Designing a nanobody against the antirestriction protein ArdR

A tyrosine on a strand of the target marks this site, with side chains from all three CDR loops of the starting nanobody gathered around it. The target is the antirestriction protein ArdR from the Pseudomonas syringae group. Every structure and every effect on binding described here is predicted by computation, not measured.

Target sequence: MQQLIEALRSTAAKWRAGNLEYREGVVLIWQGAVYGWKDSLRDPSDENPGVYAVNETDHIFIAEGGDECNGAKCWVAAVLDNK

Starting nanobody: QVQLQESGGGLVQAGGSLRLSCAASGSTSIFDEMGWYRQAPGKLRELVAAIFSPGGKDYADSVKGRFTISRDNAKNTVYLQMNSLKAEDTAVYYCNARNFLIEGTQDYWGQGTQVTVSS

Folding the sequences together gives this model.
């Protein structure tokens, strides 16, 4: 869990470093690779369930619920479980 | 070289429908994103709809429920089905394709196709 969060943050940060014009918004990640960017976190029903979004302050969201045909039901914040 | 060719634009009465197509040539595989932007005179180019490789979509609020984006990967072609057209949909519509590479996003644009909605 923590390893996934760190990997997502690292992936987004590397992408932003080579794509400086994309300073705001969310980096969209599917199966470990950046596939898109949106200027805001919105409209979960437009997303395939299971995609990740990483904002510019390294907060992570996952598109949850629904199905592939109807999209996700919500964006859920990924919470680090510090122990 | 990647080239994008739009088709399907034209003049239509309000309430009518059009289907735009954009075929990509010179591409080796599926783009991360394909989509449609539009620009009306005196306005900035704005997103209309995009479709992403994992199947996700992005629609402008003004077109949700009326426009549907789809793609045919075998033909490397993206489609925009535009229903319930309104006068404010009048614009030049541009096909766009993107790869979100670590070293920089690759952007490709078509030349545009005019859509005119008369009242």
């Amino acid at each position: 869990m923590q390893q996934l969060i760190e990997a997502l943050r690292s992936t987004a940060a590397k992408w932003r470093a080579g794509n400086l014009e994309y300073r705001e918004g969310v980096v969209l990640i599917w199966q470990g690779a950046v596939y898109g960017w949106k200027d805001s976190l919105r409209d979960p029903s437009d997303e395939n369930p299971g995609v990740y979004a990483v904002n510019e302050t390294d907060h992570i969201f996952i598109a949850e619920g629904g199905d592939e045909c109807n999209g996700a039901k919500c964006w859920v914040a990924a919470v680090l479980d510090n122990k | 070289q990647v080239q994008l060719q739009e088709s399907g634009g034209g003049l239509v009465q309000a309430g009518g429908s059009l289907r735009l197509s954009c075929a990509a040539s010179g591409s080796t595989s599926i783009f991360d994103e394909m989509g449609w932007y539009r620009q009306a005179p005196g306005k900035l180019r704005e997103l209309v709809a995009a479709i992403f490789s994992p199947g996700g979509k992005d629609y402008a609020d003004s077109v949700k429920g009326r426009f549907t984006i789809s793609r045919d990967n075998a033909k490397n072609t993206v489609y925009l089905q535009m229903n319930s057209l309104k006068a404010e949909d009048t614009a030049v519509y541009y096909c766009n394709a993107r790869n979100f590479l670590i070293e920089g996003t690759q952007d490709y644009w078509g030349q545009g196709t005019q859509v005119t909605v008369s009242s």

Residues are numbered sequentially along each chain, not by an antibody scheme. The tyrosine is target Tyr35, and against it lie binder Asp32 of CDR1, Phe52 and Pro54 of CDR2, and Phe100 of CDR3. CDR3 also meets target Trp15, Asn19 and Tyr22, while CDR2 and the nearby framework face a charged stretch containing target Lys38, Arg42, Asp43 and Asp46.

1. Q: What happens when I102P puts a proline into CDR3? A: The mutant outperforms the starting design in silico and becomes the running best. Binder Ile102 makes a backbone hydrogen bond to target Asn19, whereas the proline only grazes Lys14, Trp15, Gly18 and Asn19. Elsewhere, binder Asp61 no longer sits near the like charge of target Asp43. The local contacts do not explain the gain, though proline may steady the loop.

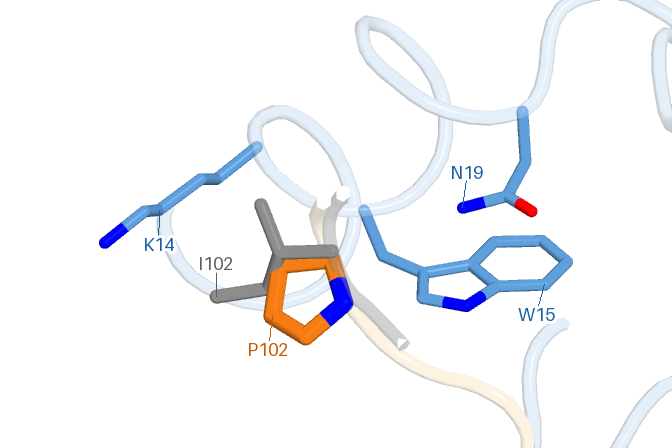
I102P, with the old side chain in gray, the new one in orange, and target Lys14, Trp15 and Asn19 in blue. The close-ups each come from a single predicted structure, whose polar contacts are dashed; the text counts only contacts that most of the models share.

2. Q: What if F52Y adds a hydroxyl in CDR2 while T105V removes one in CDR3? A: The pair is predicted to improve binding, and both mutations are carried forward. Binder Tyr52 rests against target Tyr35, Gly36 and Lys38, as the phenylalanine does. Val105 gives up threonine's side-chain hydrogen bond to target Asn19 but keeps the backbone bond and the contact with Tyr22, whose ring may suit a nonpolar neighbor. Binder Pro102 also gains a backbone bond to Asn19. Neither mutation can be credited alone.

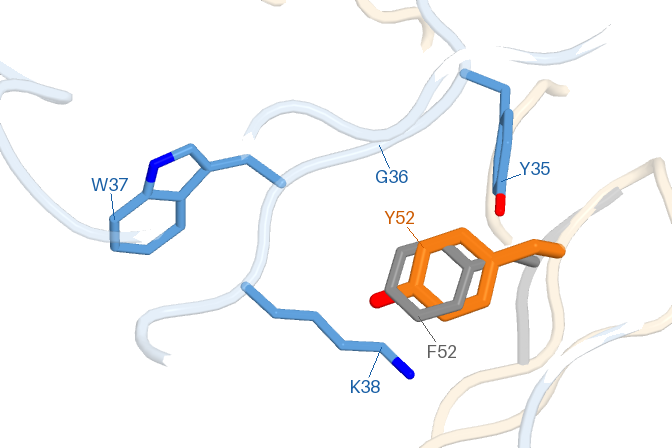
F52Y beside target Tyr35, Gly36, Trp37 and Lys38.

3. Q: How does F100Q, an amide in place of a CDR3 ring, fare? A: The calculation strongly disfavors it. Binder Phe100 nestles among target Trp15, Val34, Tyr35 and Gly36 and makes a backbone hydrogen bond to Trp15. With glutamine, the nanobody cannot be placed reliably on the target. A polar, flexible side chain is probably a poor cover for this largely nonpolar patch.

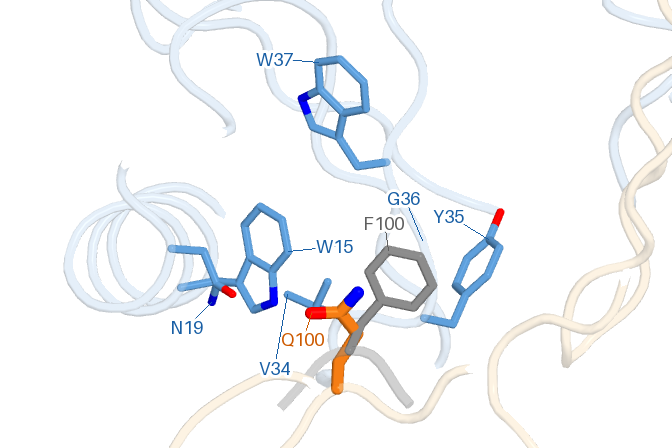
F100Q laid onto the earlier design's pose, among target Trp15, Val34, Tyr35 and Gly36.

4. Q: What does P54M do in CDR2? A: It underperforms the running best in silico. Binder Pro54 touches target Trp30, Tyr35, Asn48 and Val51. Methionine keeps most of this, including a backbone hydrogen bond to Asn48, but loses Val51, and binder Phe100 parts from target Val34. The compact proline ring seems to fit here better than a longer hydrophobic chain.

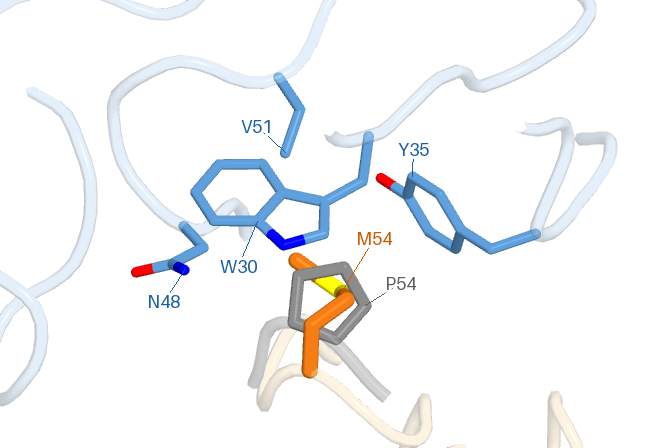
P54M with target Trp30, Tyr35, Asn48 and Val51.

5. Q: What comes of pairing S53D in CDR2 with P102S in CDR3? A: Binding is predicted to be greatly impaired. Binder Ser53 brushes target Tyr35, while the aspartate finds no lasting partner, and neighboring Pro54 loses its packing against target Asn48 and Val51. Ser102 retains the backbone bond to target Asn19. An unpaired charge, a looser CDR3 or both could be responsible.

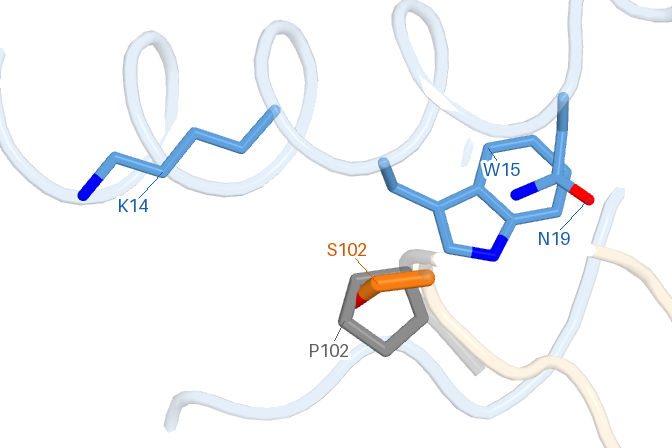
P102S near target Lys14, Trp15 and Asn19.

6. Q: And if S53R places a long, positive side chain in CDR2? A: The calculation favors this mutant, which becomes the running best. Where serine only skims target Tyr35, binder Arg53 lies against it and hydrogen-bonds to the backbone of Ala33 and Val34. Arginine's reach and its hydrogen-bond donors plausibly suit the exposed backbone of this strand. Nearby, binder Tyr52 picks up target Glu47, and binder Asp58 moves its salt bridge from target Arg42 to Lys38 while coming against Asp46.

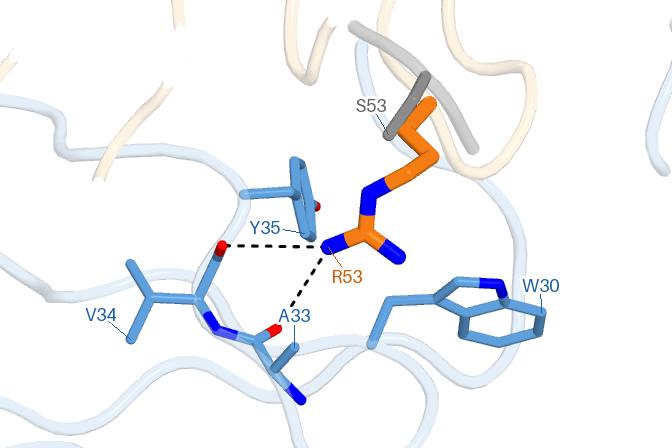
S53R alongside target Trp30, Ala33, Val34 and Tyr35.

7. Q: What is the effect of D32N, which removes a CDR1 charge at nearly constant size? A: The mutant underperforms by a wide margin in silico. Binder Asn32 touches target Tyr35 just as the aspartate does, but CDR2 suffers: Arg53 loses target Tyr35, Tyr52 loses Glu47, and Asp58 loses its bridge to Lys38. The negative charge may help to position Arg53, although these contacts do not establish that.

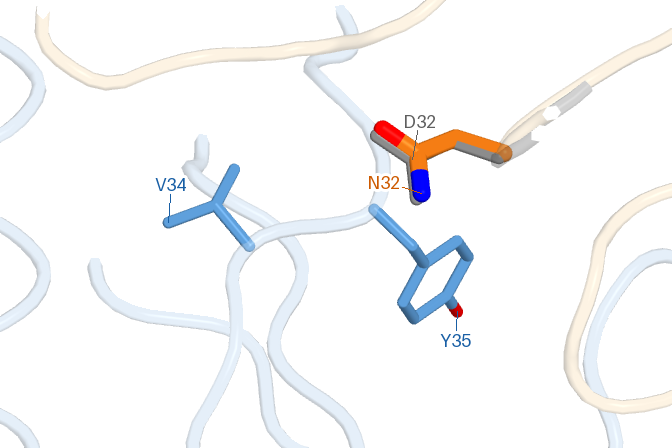
D32N next to target Val34 and Tyr35.

8. Q: How do R53A in CDR2 and G104V in CDR3 perform together? A: They are heavily disfavored by the calculation, which yields no dependable arrangement of the complex. Alanine cannot supply the side-chain hydrogen bonds that binder Arg53 makes to target Ala33 and Val34. Valine adds a branched side chain where binder Gly104 passes lightly over target Gly18 and Asn19. Either change could contribute.

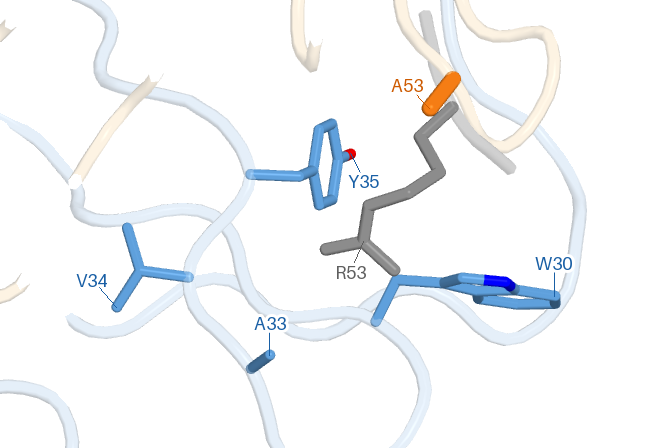
R53A with target Trp30, Ala33, Val34 and Tyr35.

9. Q: Suppose G55Y adds an aromatic ring to CDR2: what follows? A: It is predicted to impair binding severely. Binder Gly55 has no persistent target contact, and the mutant has no trustworthy docked structure, so contacts offer no explanation. The loop may need glycine's backbone freedom, or may lack room for a ring next to Pro54.

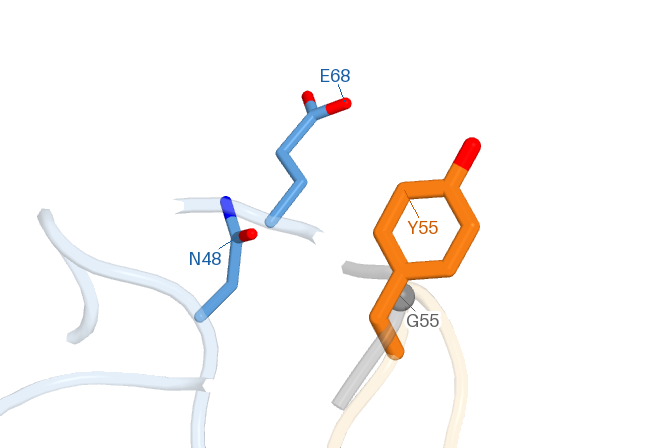
G55Y with target Asn48 and Glu68.

10. Q: What about G104K, a lysine for the CDR3 glycine? A: This mutant underperforms in silico. Binder Lys104 makes a backbone hydrogen bond to target Asn19, where glycine has only glancing contact with Gly18 and Asn19. The added bond does not account for the result. Giving up glycine's flexibility or introducing a charge may cost more than the bond returns.

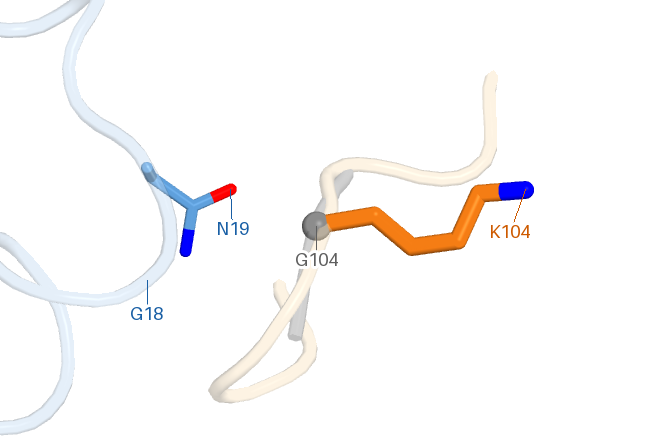
G104K beside target Gly18 and Asn19.

11. Q: How does P54M behave now that binder Arg53 is its neighbor? A: The calculation disfavors it strongly. Methionine keeps target Trp30 and Tyr35 but trades Val51 for Asn48, and the nanobody shifts on the target. Binder Arg53 comes off Tyr35, Tyr52 leaves Glu47, and the salt bridge from Asp58 to Lys38 breaks. The longer side chain appears to displace the surrounding loop.

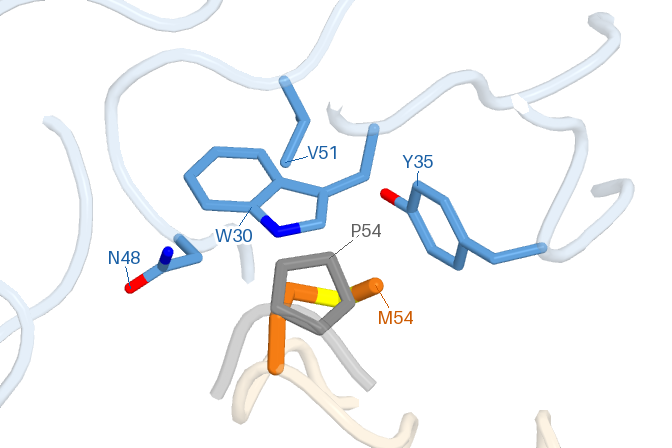
P54M among target Trp30, Tyr35, Asn48 and Val51.

12. Q: What results when R53G and F100S shorten side chains in CDR2 and CDR3? A: The mutant falls far below the running best in silico, and its position on the target is uncertain. Gone are the arginine that bonds to target Ala33 and Val34 and the ring that covers Trp15 and Gly36. Both also touch target Tyr35, so the center of the site is probably left poorly covered, though their shares cannot be separated.

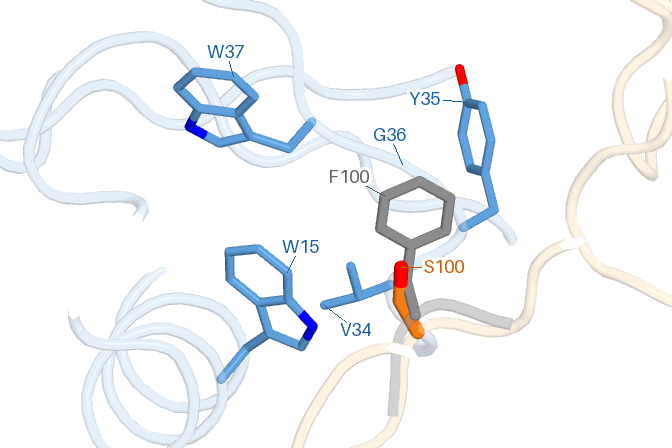
F100S laid onto the earlier design's pose, with target Trp15, Val34, Tyr35 and Gly36.

13. Q: Where does Y52L, aliphatic for aromatic in CDR2, leave the design? A: Predicted binding is essentially unchanged, and the running best keeps Tyr52. Leucine still leans on target Tyr35 but does not reach Glu47, and binder Asp58 loses its salt bridge to target Lys38. This suggests that nonpolar contact with Tyr35 is enough here and that the lost contacts are dispensable.

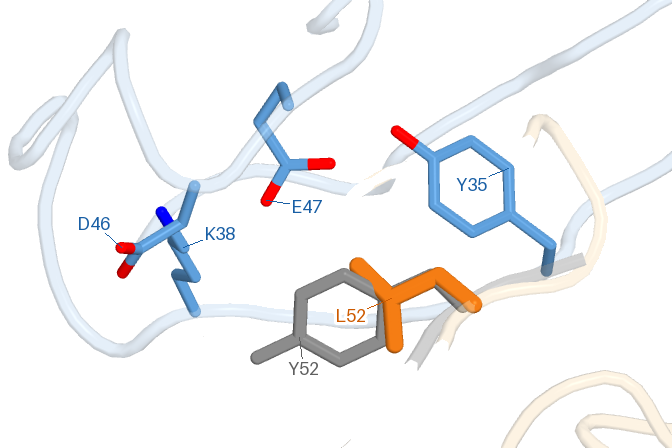
Y52L with target Tyr35, Lys38, Asp46 and Glu47.

14. Q: What if Y52F restores the original CDR2 residue while G104P adds a proline to CDR3? A: The combination is predicted to impair binding greatly. Binder Phe52 keeps target Tyr35 and exchanges Glu47 for Gly36 and Lys38. Binder Arg53 loses Tyr35, and Asp58 bridges to target Arg42 again. Pro104, like glycine, hardly meets target Gly18 and Asn19. Since position 52 accepts leucine, backbone strain from proline is a reasonable suspect, but it is not tested alone.

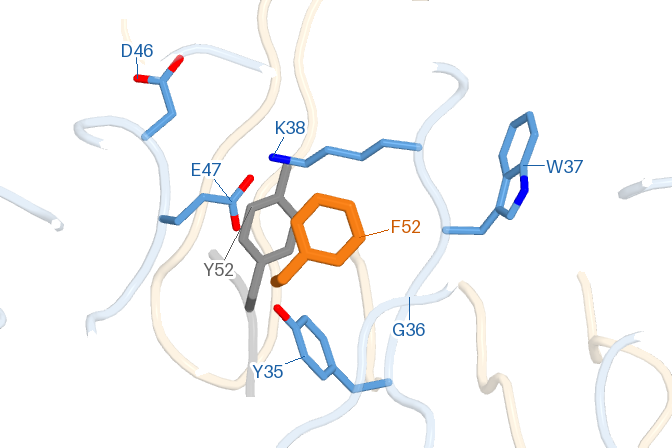
Y52F with target Tyr35, Gly36, Lys38 and Glu47.

15. Q: How does F100M, a flexible hydrophobic chain in CDR3, compare? A: It is disfavored by the calculation. Binder Met100 preserves the backbone bond to target Trp15 and the contacts with Trp15, Tyr35 and Gly36, and even adds Val34. The difference presumably lies in the quality of the packing, with a flat, rigid ring suiting these aromatic neighbors better. Methionine does hold a defined complex, which glutamine at this position does not.

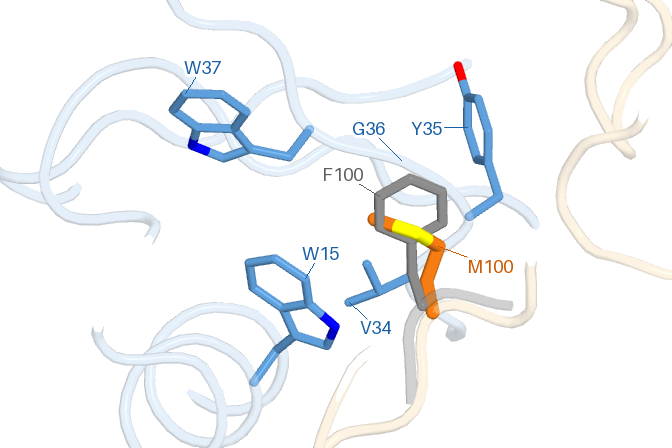
F100M among target Trp15, Val34, Tyr35, Gly36 and Trp37.

16. Q: What does an aromatic ring do in CDR2 when introduced by P54Y? A: In silico, the mutant underperforms badly. Binder Tyr54 meets target Trp30 and Tyr35 and gains a backbone hydrogen bond to Asn48, but loses Val51. Binder Arg53 again separates from Tyr35. As with methionine, a larger residue seems unable to reproduce proline's fit.

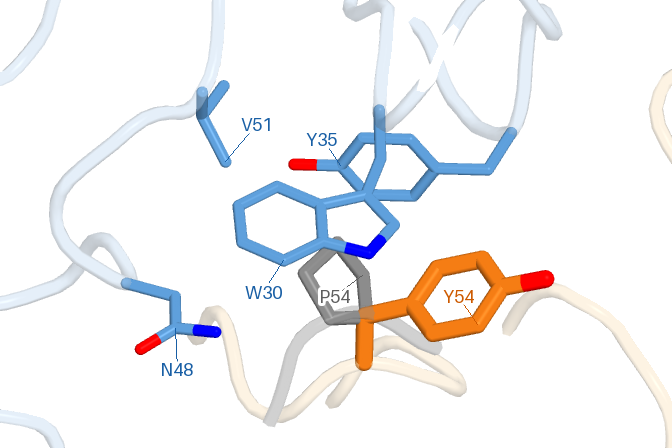
P54Y beside target Trp30, Tyr35, Asn48 and Val51.

17. Q: What happens when D58G removes a CDR2 side chain and V105F enlarges one in CDR3? A: Predicted binding is sharply impaired, and no reliable complex emerges. Glycine forfeits binder Asp58's salt bridge to target Lys38 and its side-chain contact with Asp46, and may loosen the backbone. Phenylalanine may be too large for the place Val105 occupies by target Asn19 and Tyr22. The loss cannot be assigned to either alone.

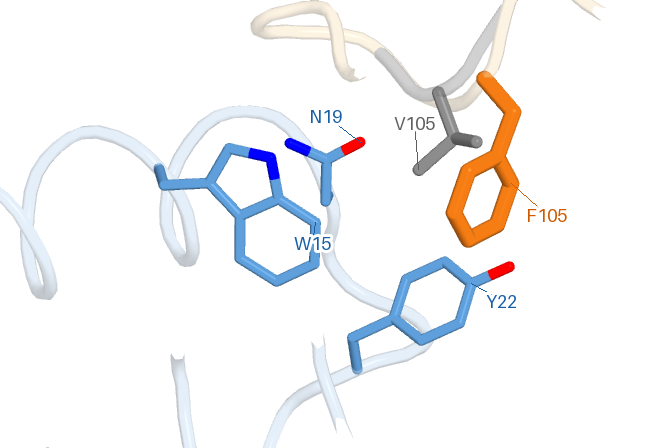
V105F with target Trp15, Asn19 and Tyr22.

18. Q: How does the design respond to D58H in CDR2 with L101N in CDR3? A: The mutant outperforms the running best in silico, and both mutations are kept. Binder Asp58 bridges to target Lys38 but sits close to the like charge of Asp46. His58 gives up the bridge and hydrogen-bonds to Asp46, plausibly turning a repulsion into an attraction. Binder Asn101 keeps leucine's backbone bonds to target Trp15 and Asn19, while Tyr52 loses target Glu47. The contacts change more at position 58, but either mutation may contribute.

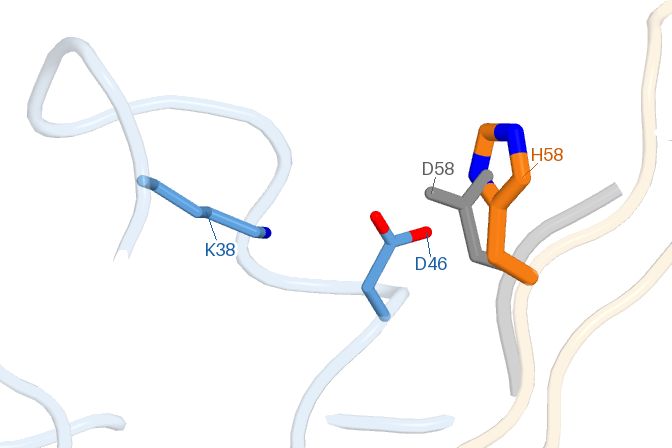
D58H with target Lys38 and Asp46.

The overall best design is mutant 18, which carries F52Y, S53R, D58H, L101N, I102P and T105V. It far outperforms the starting nanobody in silico, and its interface is modelled with confidence.

Final sequence: QVQLQESGGGLVQAGGSLRLSCAASGSTSIFDEMGWYRQAPGKLRELVAAIYRPGGKHYADSVKGRFTISRDNAKNTVYLQMNSLKAEDTAVYYCNARNFNPEGVQDYWGQGTQVTVSS

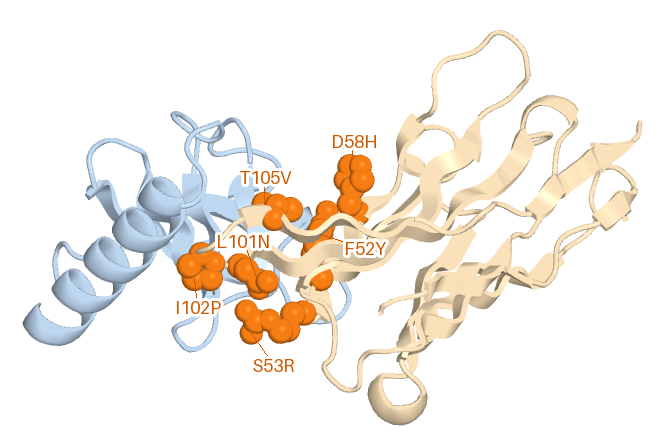
The whole final complex, with the target in pale blue, the binder in pale orange, and side chains that differ from the start as orange spheres.

What, then, does ArdR want from a binder? The predictions favor close cover of target Tyr35 and its neighbors. On the binder, that means an aromatic ring at 100 against target Trp15 and Gly36, a compact proline at 54 against Trp30 and Val51, an arginine at 53 reaching the strand backbone at Ala33, and aspartate over asparagine at 32. Position 52 is more permissive, with tyrosine and leucine serving about equally.

At the edges, the favored designs hold target Trp15 and Asn19 through CDR3 backbone hydrogen bonds, with proline at binder position 102. The best also has Val105 against target Tyr22, His58 bonded to target Asp46, and Asn101, though each of these is supported only as part of a pair.

The predictions argue against polar or flexible replacements for binder Phe100, larger residues at 54, and the side chains tried in place of Gly55 and Gly104. They also caution against judging by added contacts, since mutants at 54, 100 and 104 gain new ones and still are predicted to bind less well.